# Fitting a helical minibinder to a bacterial cyclase

Our target is a bacterial cyclase, or possibly one domain of it. The site we are looking at combines one face of a helix, the hydrophobic loop leading into it, and a neighboring loop that runs into a strand.

Here is the target sequence: MAEQTEGSILVEASAAEVMDVLTDYEAYPEWADVKSARVVERGEGGLARKVAFEVDVPVLGRAEYTLAYRYAPADAGMSWVSTEARGSVTNITGEYLLDELDGETTVTYRLAVELGVLLPGFVRTQGAKRVIENALEGLKRRVELG

And here is our starting design, a 66-residue minibinder: SQRERAKRIAERLAELVERLFDVRERLKEAGGDDAEEYERQLRRLTEEIRRLMREYARAAELLAAN

Predicted complex (target, then binder):
Amino acid sequence: MAEQTEGSILVEASAAEVMDVLTDYEAYPEWADVKSARVVERGEGGLARKVAFEVDVPVLGRAEYTLAYRYAPADAGMSWVSTEARGSVTNITGEYLLDELDGETTVTYRLAVELGVLLPGFVRTQGAKRVIENALEGLKRRVELG
Amino acid sequence: SQRERAKRIAERLAELVERLFDVRERLKEAGGDDAEEYERQLRRLTEEIRRLMREYARAAELLAAN
Repeated sequence: MAEQTEGSILVEASAAEVMDVLTDYEAYPEWADVKSARVVERGEGGLARKVAFEVDVPVLGRAEYTLAYRYAPADAGMSWVSTEARGSVTNITGEYLLDELDGETTVTYRLAVELGVLLPGFVRTQGAKRVIENALEGLKRRVELG
Repeated sequence: SQRERAKRIAERLAELVERLFDVRERLKEAGGDDAEEYERQLRRLTEEIRRLMREYARAAELLAAN
């Protein structure tokens, strides 16, 4: 069982503005560390229910996976589980939690990834923390500057 | 011992993984000759990390067998 790792960042924008970026999946290659993102199933309101991703995982090579998304009301966040995975990644679960105060939003990113290779636990945690930090910094830049 | 070897490999992996992420960040902003150098560093780091991961898995397998 993979342990959950998390991080947070302050984004100087509303929760709605943050959610707009987070749910614009096919734009992810412009700011996130993914090669491609394709909506493969839409649900209520036109929000994506399933999104297929291609990524190059450092060291481990290419991974392809589909994430099934759920959305919290009032722009409070989103969560996902993997339904299909190929390559070095065997399972993914995660969430963004958004907490807006005075027009600014604290974004918490939680991620648990299972890999098809054996790594020491602290090395897996180290890598997960760097992935989370980089994603949050990219999100902040995208929301604030884009 | 295999336990000591696995510990040494794990410590080395942590060092290389940290360096890998640092080089990846520098590459995002680099151009020209600097980018080419960072790409070479990433290739070397990637190969060494993969080698150590195989050695780690082997050491762990031998520990589990005993």

Every structure and outcome we discuss is a computed prediction, with no measurement behind it.

The binder's first helix follows the target from P120 and F122 past Q126 and R130 to N134. Its second helix covers target V59 and L60 and the loop from V117 to P120. At each step, a script mutates the best binder so far, which we call the template, and we compare the result with that template.

## Step 1: V17->G/R50->V

The calculation strongly disfavors V17->G/R50->V. In the template, binder V17 rests against target Q126, while binder R50 lies against target V59 and hydrogen-bonds to its backbone. The variant cannot be placed reliably. Glycine may loosen the first helix, and a valine side chain cannot supply that hydrogen bond.

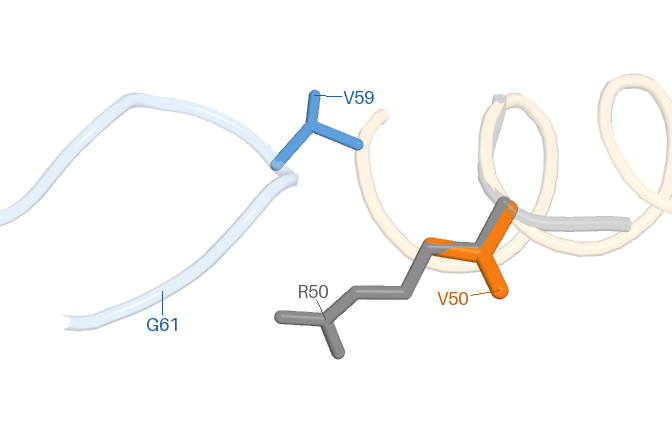
R50->V, laid onto the template's pose near target V59 and G61, with the old side chain gray, the new one orange and target residues blue. These views use one predicted model apiece and draw its polar contacts as dashes; the text goes by what most predictions agree on, which may be fewer bonds.

## Step 2: K28->R/R50->N

K28->R/R50->N is disfavored. Binder N50 only grazes target V59, losing arginine's hydrogen bond. Position 28, formerly at the fringe of target D33, now puts a positive charge near target R141, and binder E25 loses its bond to target N134. Both shorter reach and repulsion could contribute.

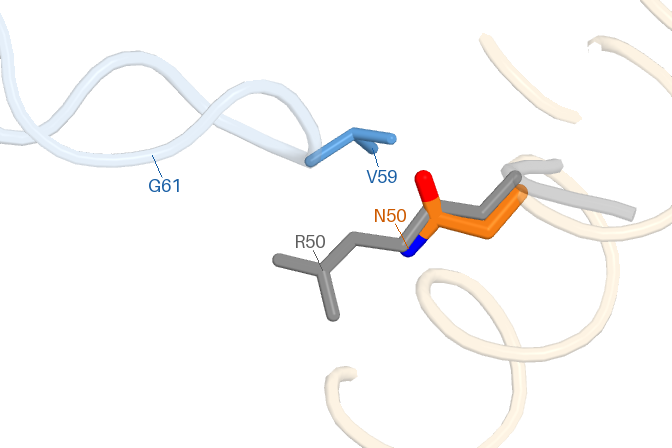
R50->N beside target V59 and G61.

## Step 3: E18->D/F21->Y

The calculation disfavors E18->D/F21->Y. Binder D18 keeps the salt bridge to target R130 but drops the hydrogen bond to Q126. Tyrosine at 21 also stays against R130, while trading target G127 and V131 for P58. Its hydroxyl may suit that mostly nonpolar patch of helix poorly.

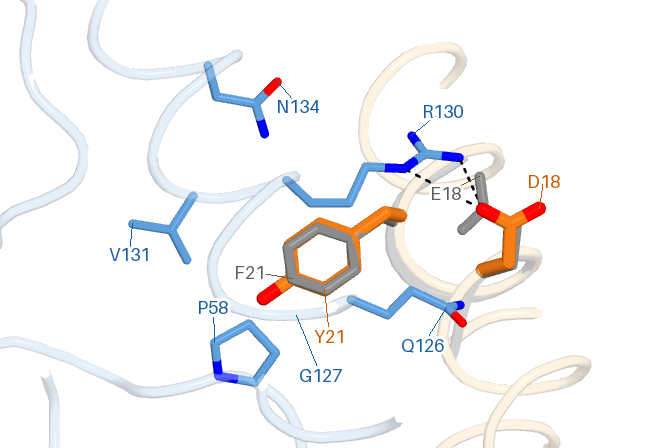
F21->Y and E18->D among target P58, Q126, G127, R130, V131 and N134.

## Step 4: D22->Y/A57->Y

D22->Y/A57->Y comes out disfavored. Binder Y57 settles against target L118, which alanine hardly reaches. Binder Y22, however, gives up aspartate's salt bridge to target R130 and finds no lasting partner. The added hydrophobic contact may be too little to repay the lost charge pair.

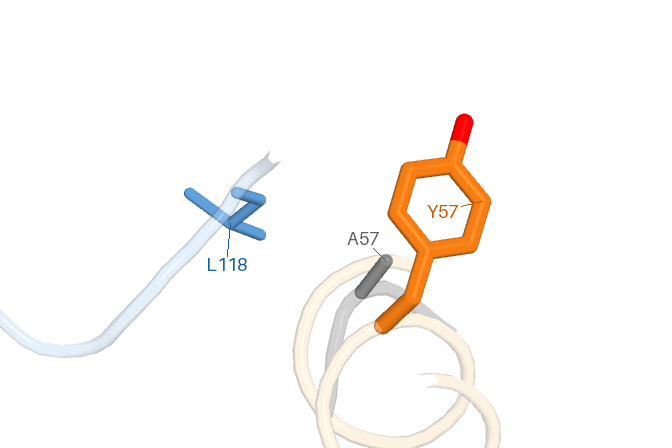
A57->Y next to target L118.

## Step 5: E25->H/M53->F

E25->H/M53->F is heavily disfavored. Histidine at 25 loses the hydrogen bond to target N134. Binder M53 nestles among target L60, V117 and L119, whereas phenylalanine exchanges V117 for V59. A rigid ring may fit that hollow poorly, though we cannot separate the two mutations.

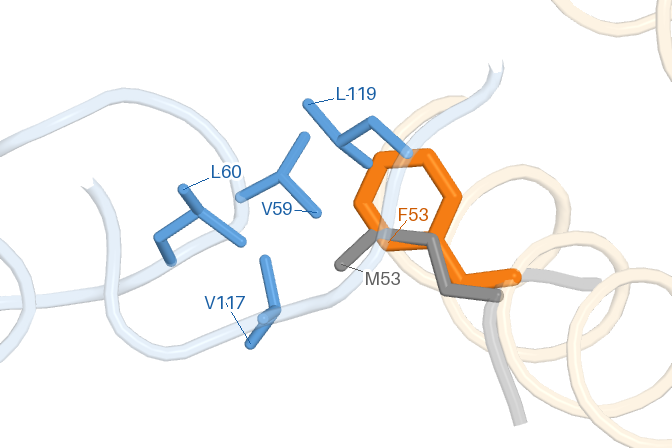
M53->F among target V59, L60, V117 and L119.

## Step 6: E11->Y/Y56->M

The calculation favors the template over E11->Y/Y56->M. Binder Y11 makes fuller contact with target F122 than glutamate does. But where binder Y56 spans target L118, L119 and P120, methionine reaches only P120, and binder L13 loses that proline. A broad ring seems better suited to covering this loop.

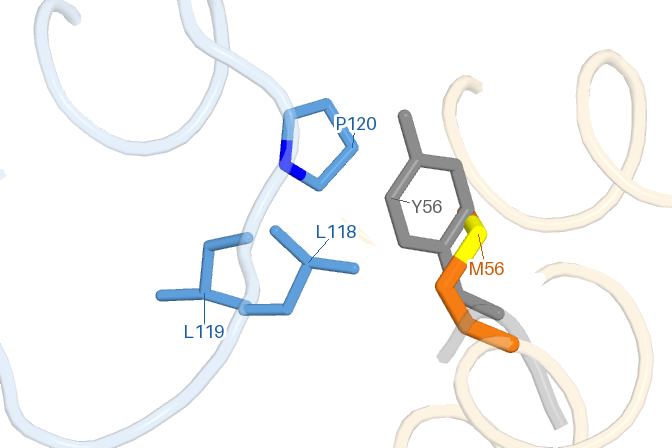
Y56->M alongside target L118, L119 and P120.

## Step 7: A10->W/Y56->L

A10->W/Y56->L is disfavored by a wide margin. No dependable pose emerges, so we reason from the template. Binder A10 sits close against target P120 and F122, where tryptophan probably lacks room, and leucine at 56 would offer the target loop less surface than tyrosine.

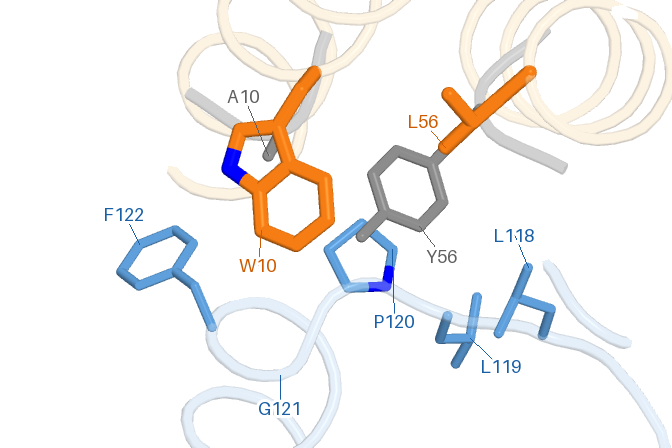
A10->W and Y56->L with target residues L118 through F122.

## Step 8: E11->M/L13->K

The calculation strongly disfavors E11->M/L13->K, and the binder's placement is again uncertain. In the template, binder E11 only brushes target F122, while binder L13 leans on target P120. Putting a charged lysine into that nonpolar contact is a plausible cost, although it is not tested alone.

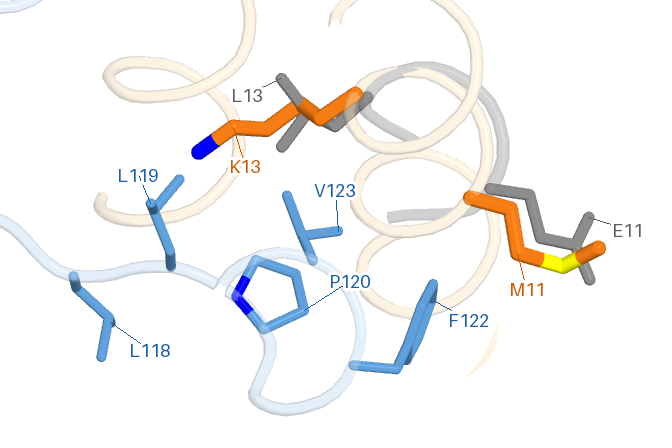
L13->K and E11->M, laid onto the template's pose near target L118, L119, P120, F122 and V123.

## Step 9: A14->V/M53->F

A14->V/M53->F is sharply disfavored, with no trustworthy pose to inspect. Binder A14 normally touches target F122 and bonds through its backbone to Q126, and valine's branching near the backbone may sit awkwardly there. Phenylalanine at 53 has now appeared in two large setbacks, suggesting that it replaces methionine poorly.

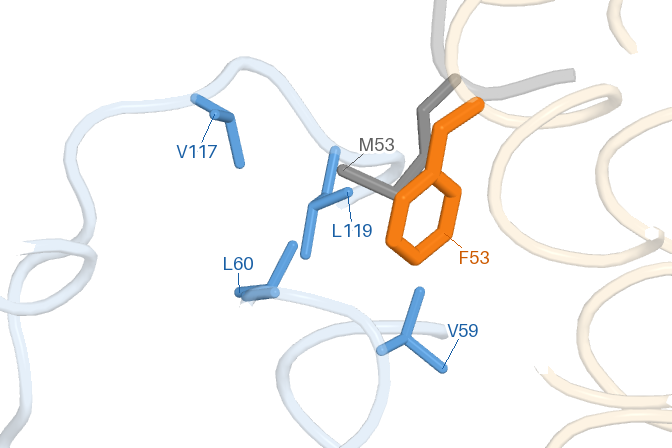
M53->F with target V59, L60, V117 and L119.

## Step 10: E18->R/L20->F

With E18->R/L20->F, the design is disfavored. Binder F20 engages target P58 and V59, which leucine only skims. Binder R18, though, loses glutamate's bonds to target Q126 and R130, and binder F21 slips off target G127 and V131. A positive charge facing R130 is probably unwelcome.

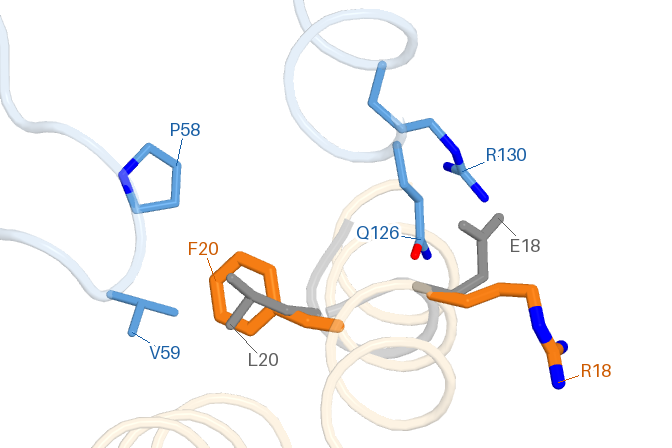
E18->R and L20->F near target P58, V59, Q126 and R130.

## Step 11: A10->H/I49->L

The calculation heavily disfavors A10->H/I49->L. Leucine at 49 preserves the contact with target V59. Histidine at 10 keeps target F122 but loses P120, and nearby, binder L13 leaves P120 and binder A14 leaves F122. As with tryptophan, extra bulk at 10 may displace this end of the helix.

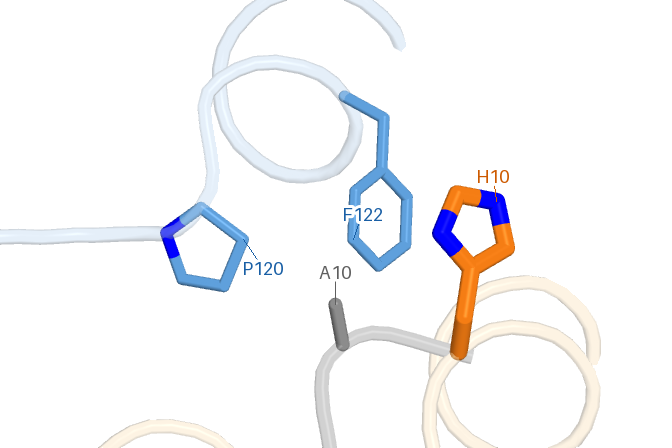
A10->H beside target P120 and F122.

## Step 12: M53->I/E61->A

M53->I/E61->A is neither favored nor disfavored, so the template stays. Binder I53 retains target V117 and L119 while letting go of L60, and binder position 61 has no stable contact in either form. A compact aliphatic side chain appears sufficient at 53.

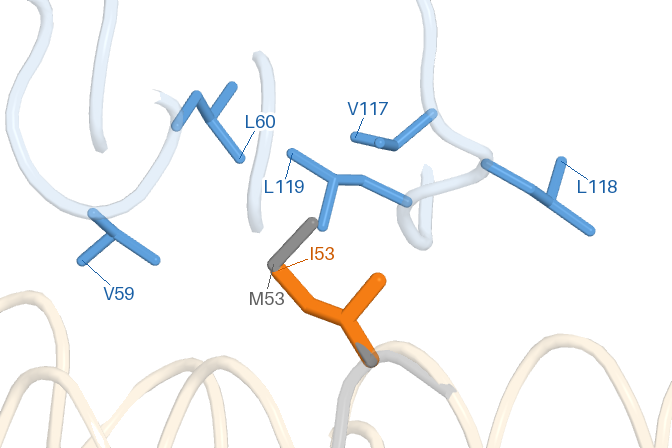
M53->I among target V59, L60, V117, L118 and L119.

## Step 13: E18->D/R24->S

E18->D/R24->S comes out about level with the template and is not kept. Binder D18 again holds target R130 while losing Q126. Serine at 24 gives up the salt bridge to target D33 and the contact with P58, so these look dispensable. Since aspartate is tolerated here, suspicion for step 3 shifts toward the tyrosine.

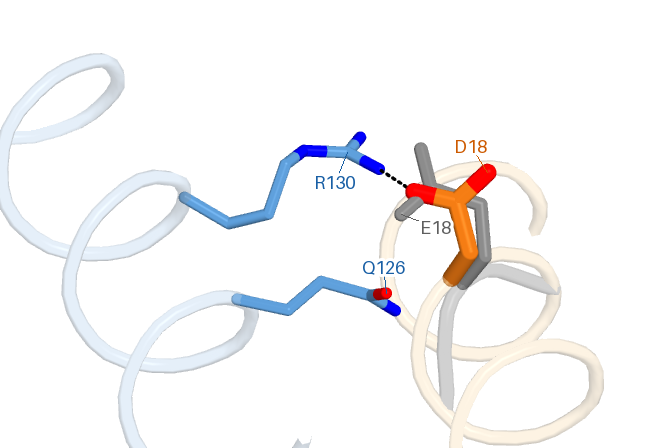
E18->D facing target Q126 and R130.

## Step 14: A14->L/E25->N

The calculation favors A14->L/E25->N, and both mutations enter the template. Where alanine's side chain meets only target F122, leucine spreads across F122, V123 and Q126. Binder N25 preserves the hydrogen bond to target N134, and binder E18 replaces V17 in lying against Q126. Fuller hydrophobic coverage is a reasonable explanation, but either mutation could contribute.

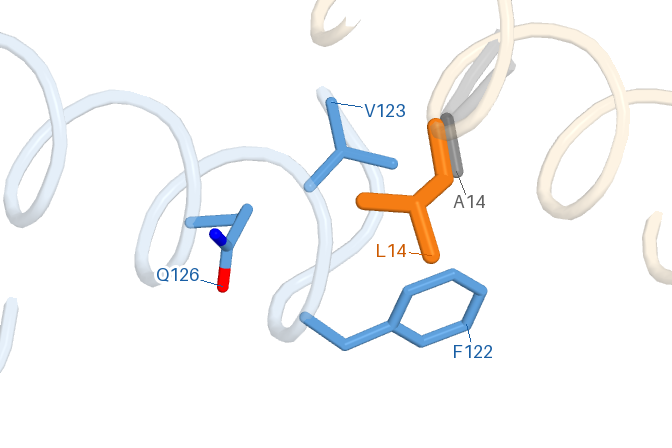
A14->L with target F122, V123 and Q126.

## Step 15: L14->K/R50->N

Against our new template, L14->K/R50->N is strongly disfavored. Binder K14 keeps target F122 and has a backbone bond to Q126, but lacks leucine's wider coverage. Binder N50, as in step 2, scarcely reaches target V59. Both helices thus lose contacts, which may explain the size of the drop.

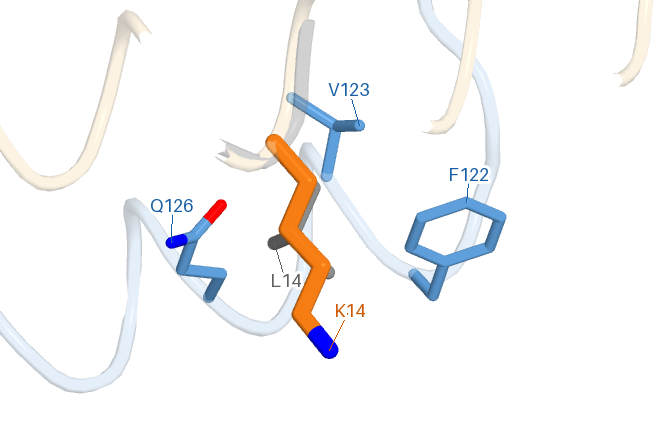
L14->K with target F122, V123 and Q126.

## Step 16: L13->M/R24->S

The calculation has no clear preference about L13->M/R24->S, and we keep the template. Methionine at 13 holds target P120 and adds V123. Serine at 24 loses target P58, arginine's remaining partner in this template, while binder L20 picks it up. Once more, R24 seems replaceable.

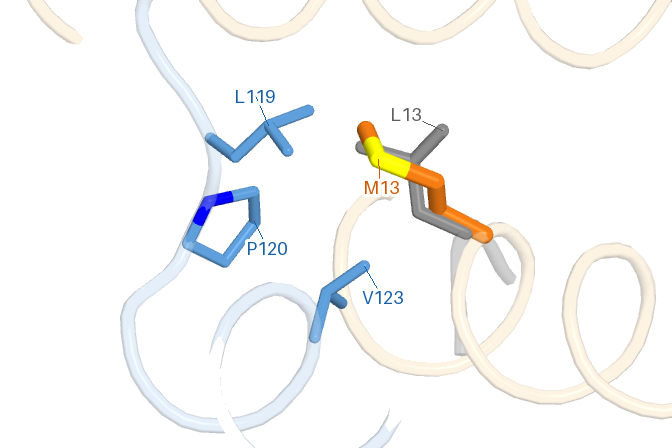
L13->M near target L119, P120 and V123.

## Step 17: L13->F/R24->K

L13->F/R24->K is disfavored by a large margin. Binder F13 extends from target P120 to L119 and V123, and lysine at 24 still touches target P58. These contacts do not explain the result. The ring may be too bulky, but that remains a guess.

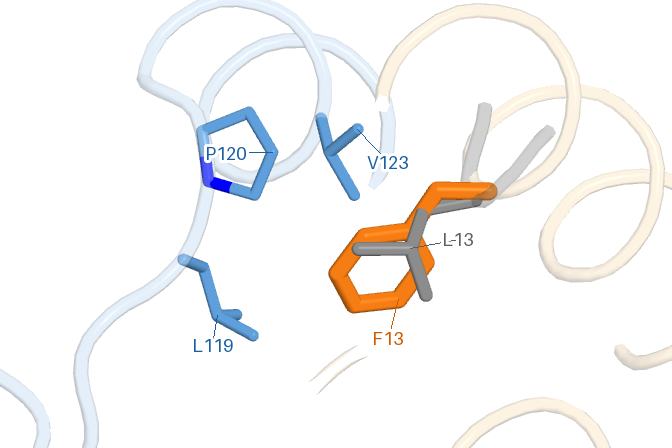
L13->F near target L119, P120 and V123.

## Step 18: E18->D/M53->G

The calculation sharply disfavors E18->D/M53->G. Binder D18 maintains bonds to target Q126 and R130. Glycine at 53 abandons target L60, V117 and L119, and binder A10 and L13 both lose target P120. Given aspartate's earlier tolerance, the likelier cause is glycine, which empties a hydrophobic contact and may destabilize the helix.

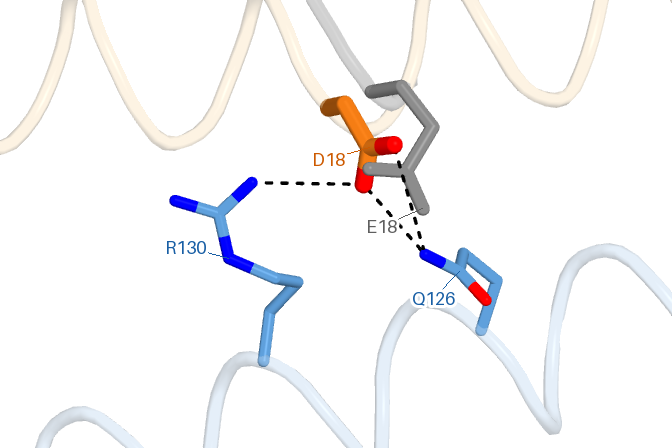
E18->D beside target Q126 and R130.

## Step 19: E18->N/M53->I

E18->N/M53->I is favored by the calculation and becomes the template. Binder N18 replaces the salt bridge to target R130 with side-chain and backbone hydrogen bonds, while staying bonded to Q126. Binder I53 again keeps target V117 and L119 without L60, and binder F21 loses target G127. The even result in step 12 hints that asparagine helps, although neither mutation is isolated.

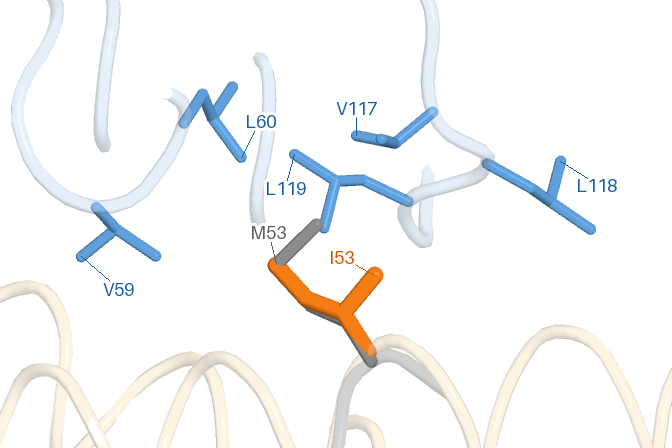
M53->I alongside target V59, L60, V117, L118 and L119.

## What this target wants from a binder

Our best design carries A14->L/E18->N/E25->N/M53->I. The calculation strongly favors it over the start and predicts its interface with confidence.

Here is its sequence: SQRERAKRIAERLLELVNRLFDVRNRLKEAGGDDAEEYERQLRRLTEEIRRLIREYARAAELLAAN

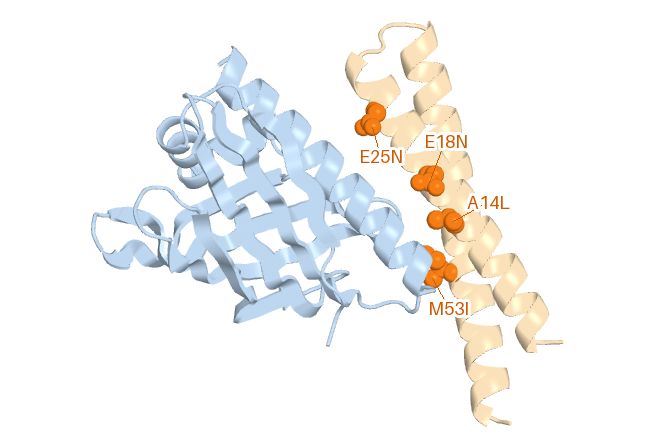
The whole final complex, with the target pale blue, the binder pale orange and the side chains that differ from the start as orange spheres.

Because the mutations come in pairs, our lessons about single positions are inferences. On the first helix, the predictions favor carefully sized hydrophobic residues facing target P120, F122 and V123: alanine at 10, leucine or methionine at 13, and leucine at 14. Farther along, they favor F21 against target R130 and V131, with polar partners around it. Binder N18 bonds to target Q126 and R130, D22 pairs with R130, and N25 bonds to target N134. Binder R24 appears optional.

On the second helix, the favored design surrounds target V59 with T46, I49 and R50, the arginine reaching its backbone. It puts a medium-sized, nonaromatic hydrophobic residue at 53 against target V117 and L119, and lays Y56 across target L118 to P120.

The predictions argue against bulk at binder position 10, lysine at 13 or 14, phenylalanine at 13 or 53, a positive charge at 18, and tyrosine at 21 or 22. They also argue against glycine at 17 or 53 and smaller side chains at 50 or 56. Several disfavored designs gain contacts, so what this site seems to reward is a side chain that fits while leaving its neighbors seated.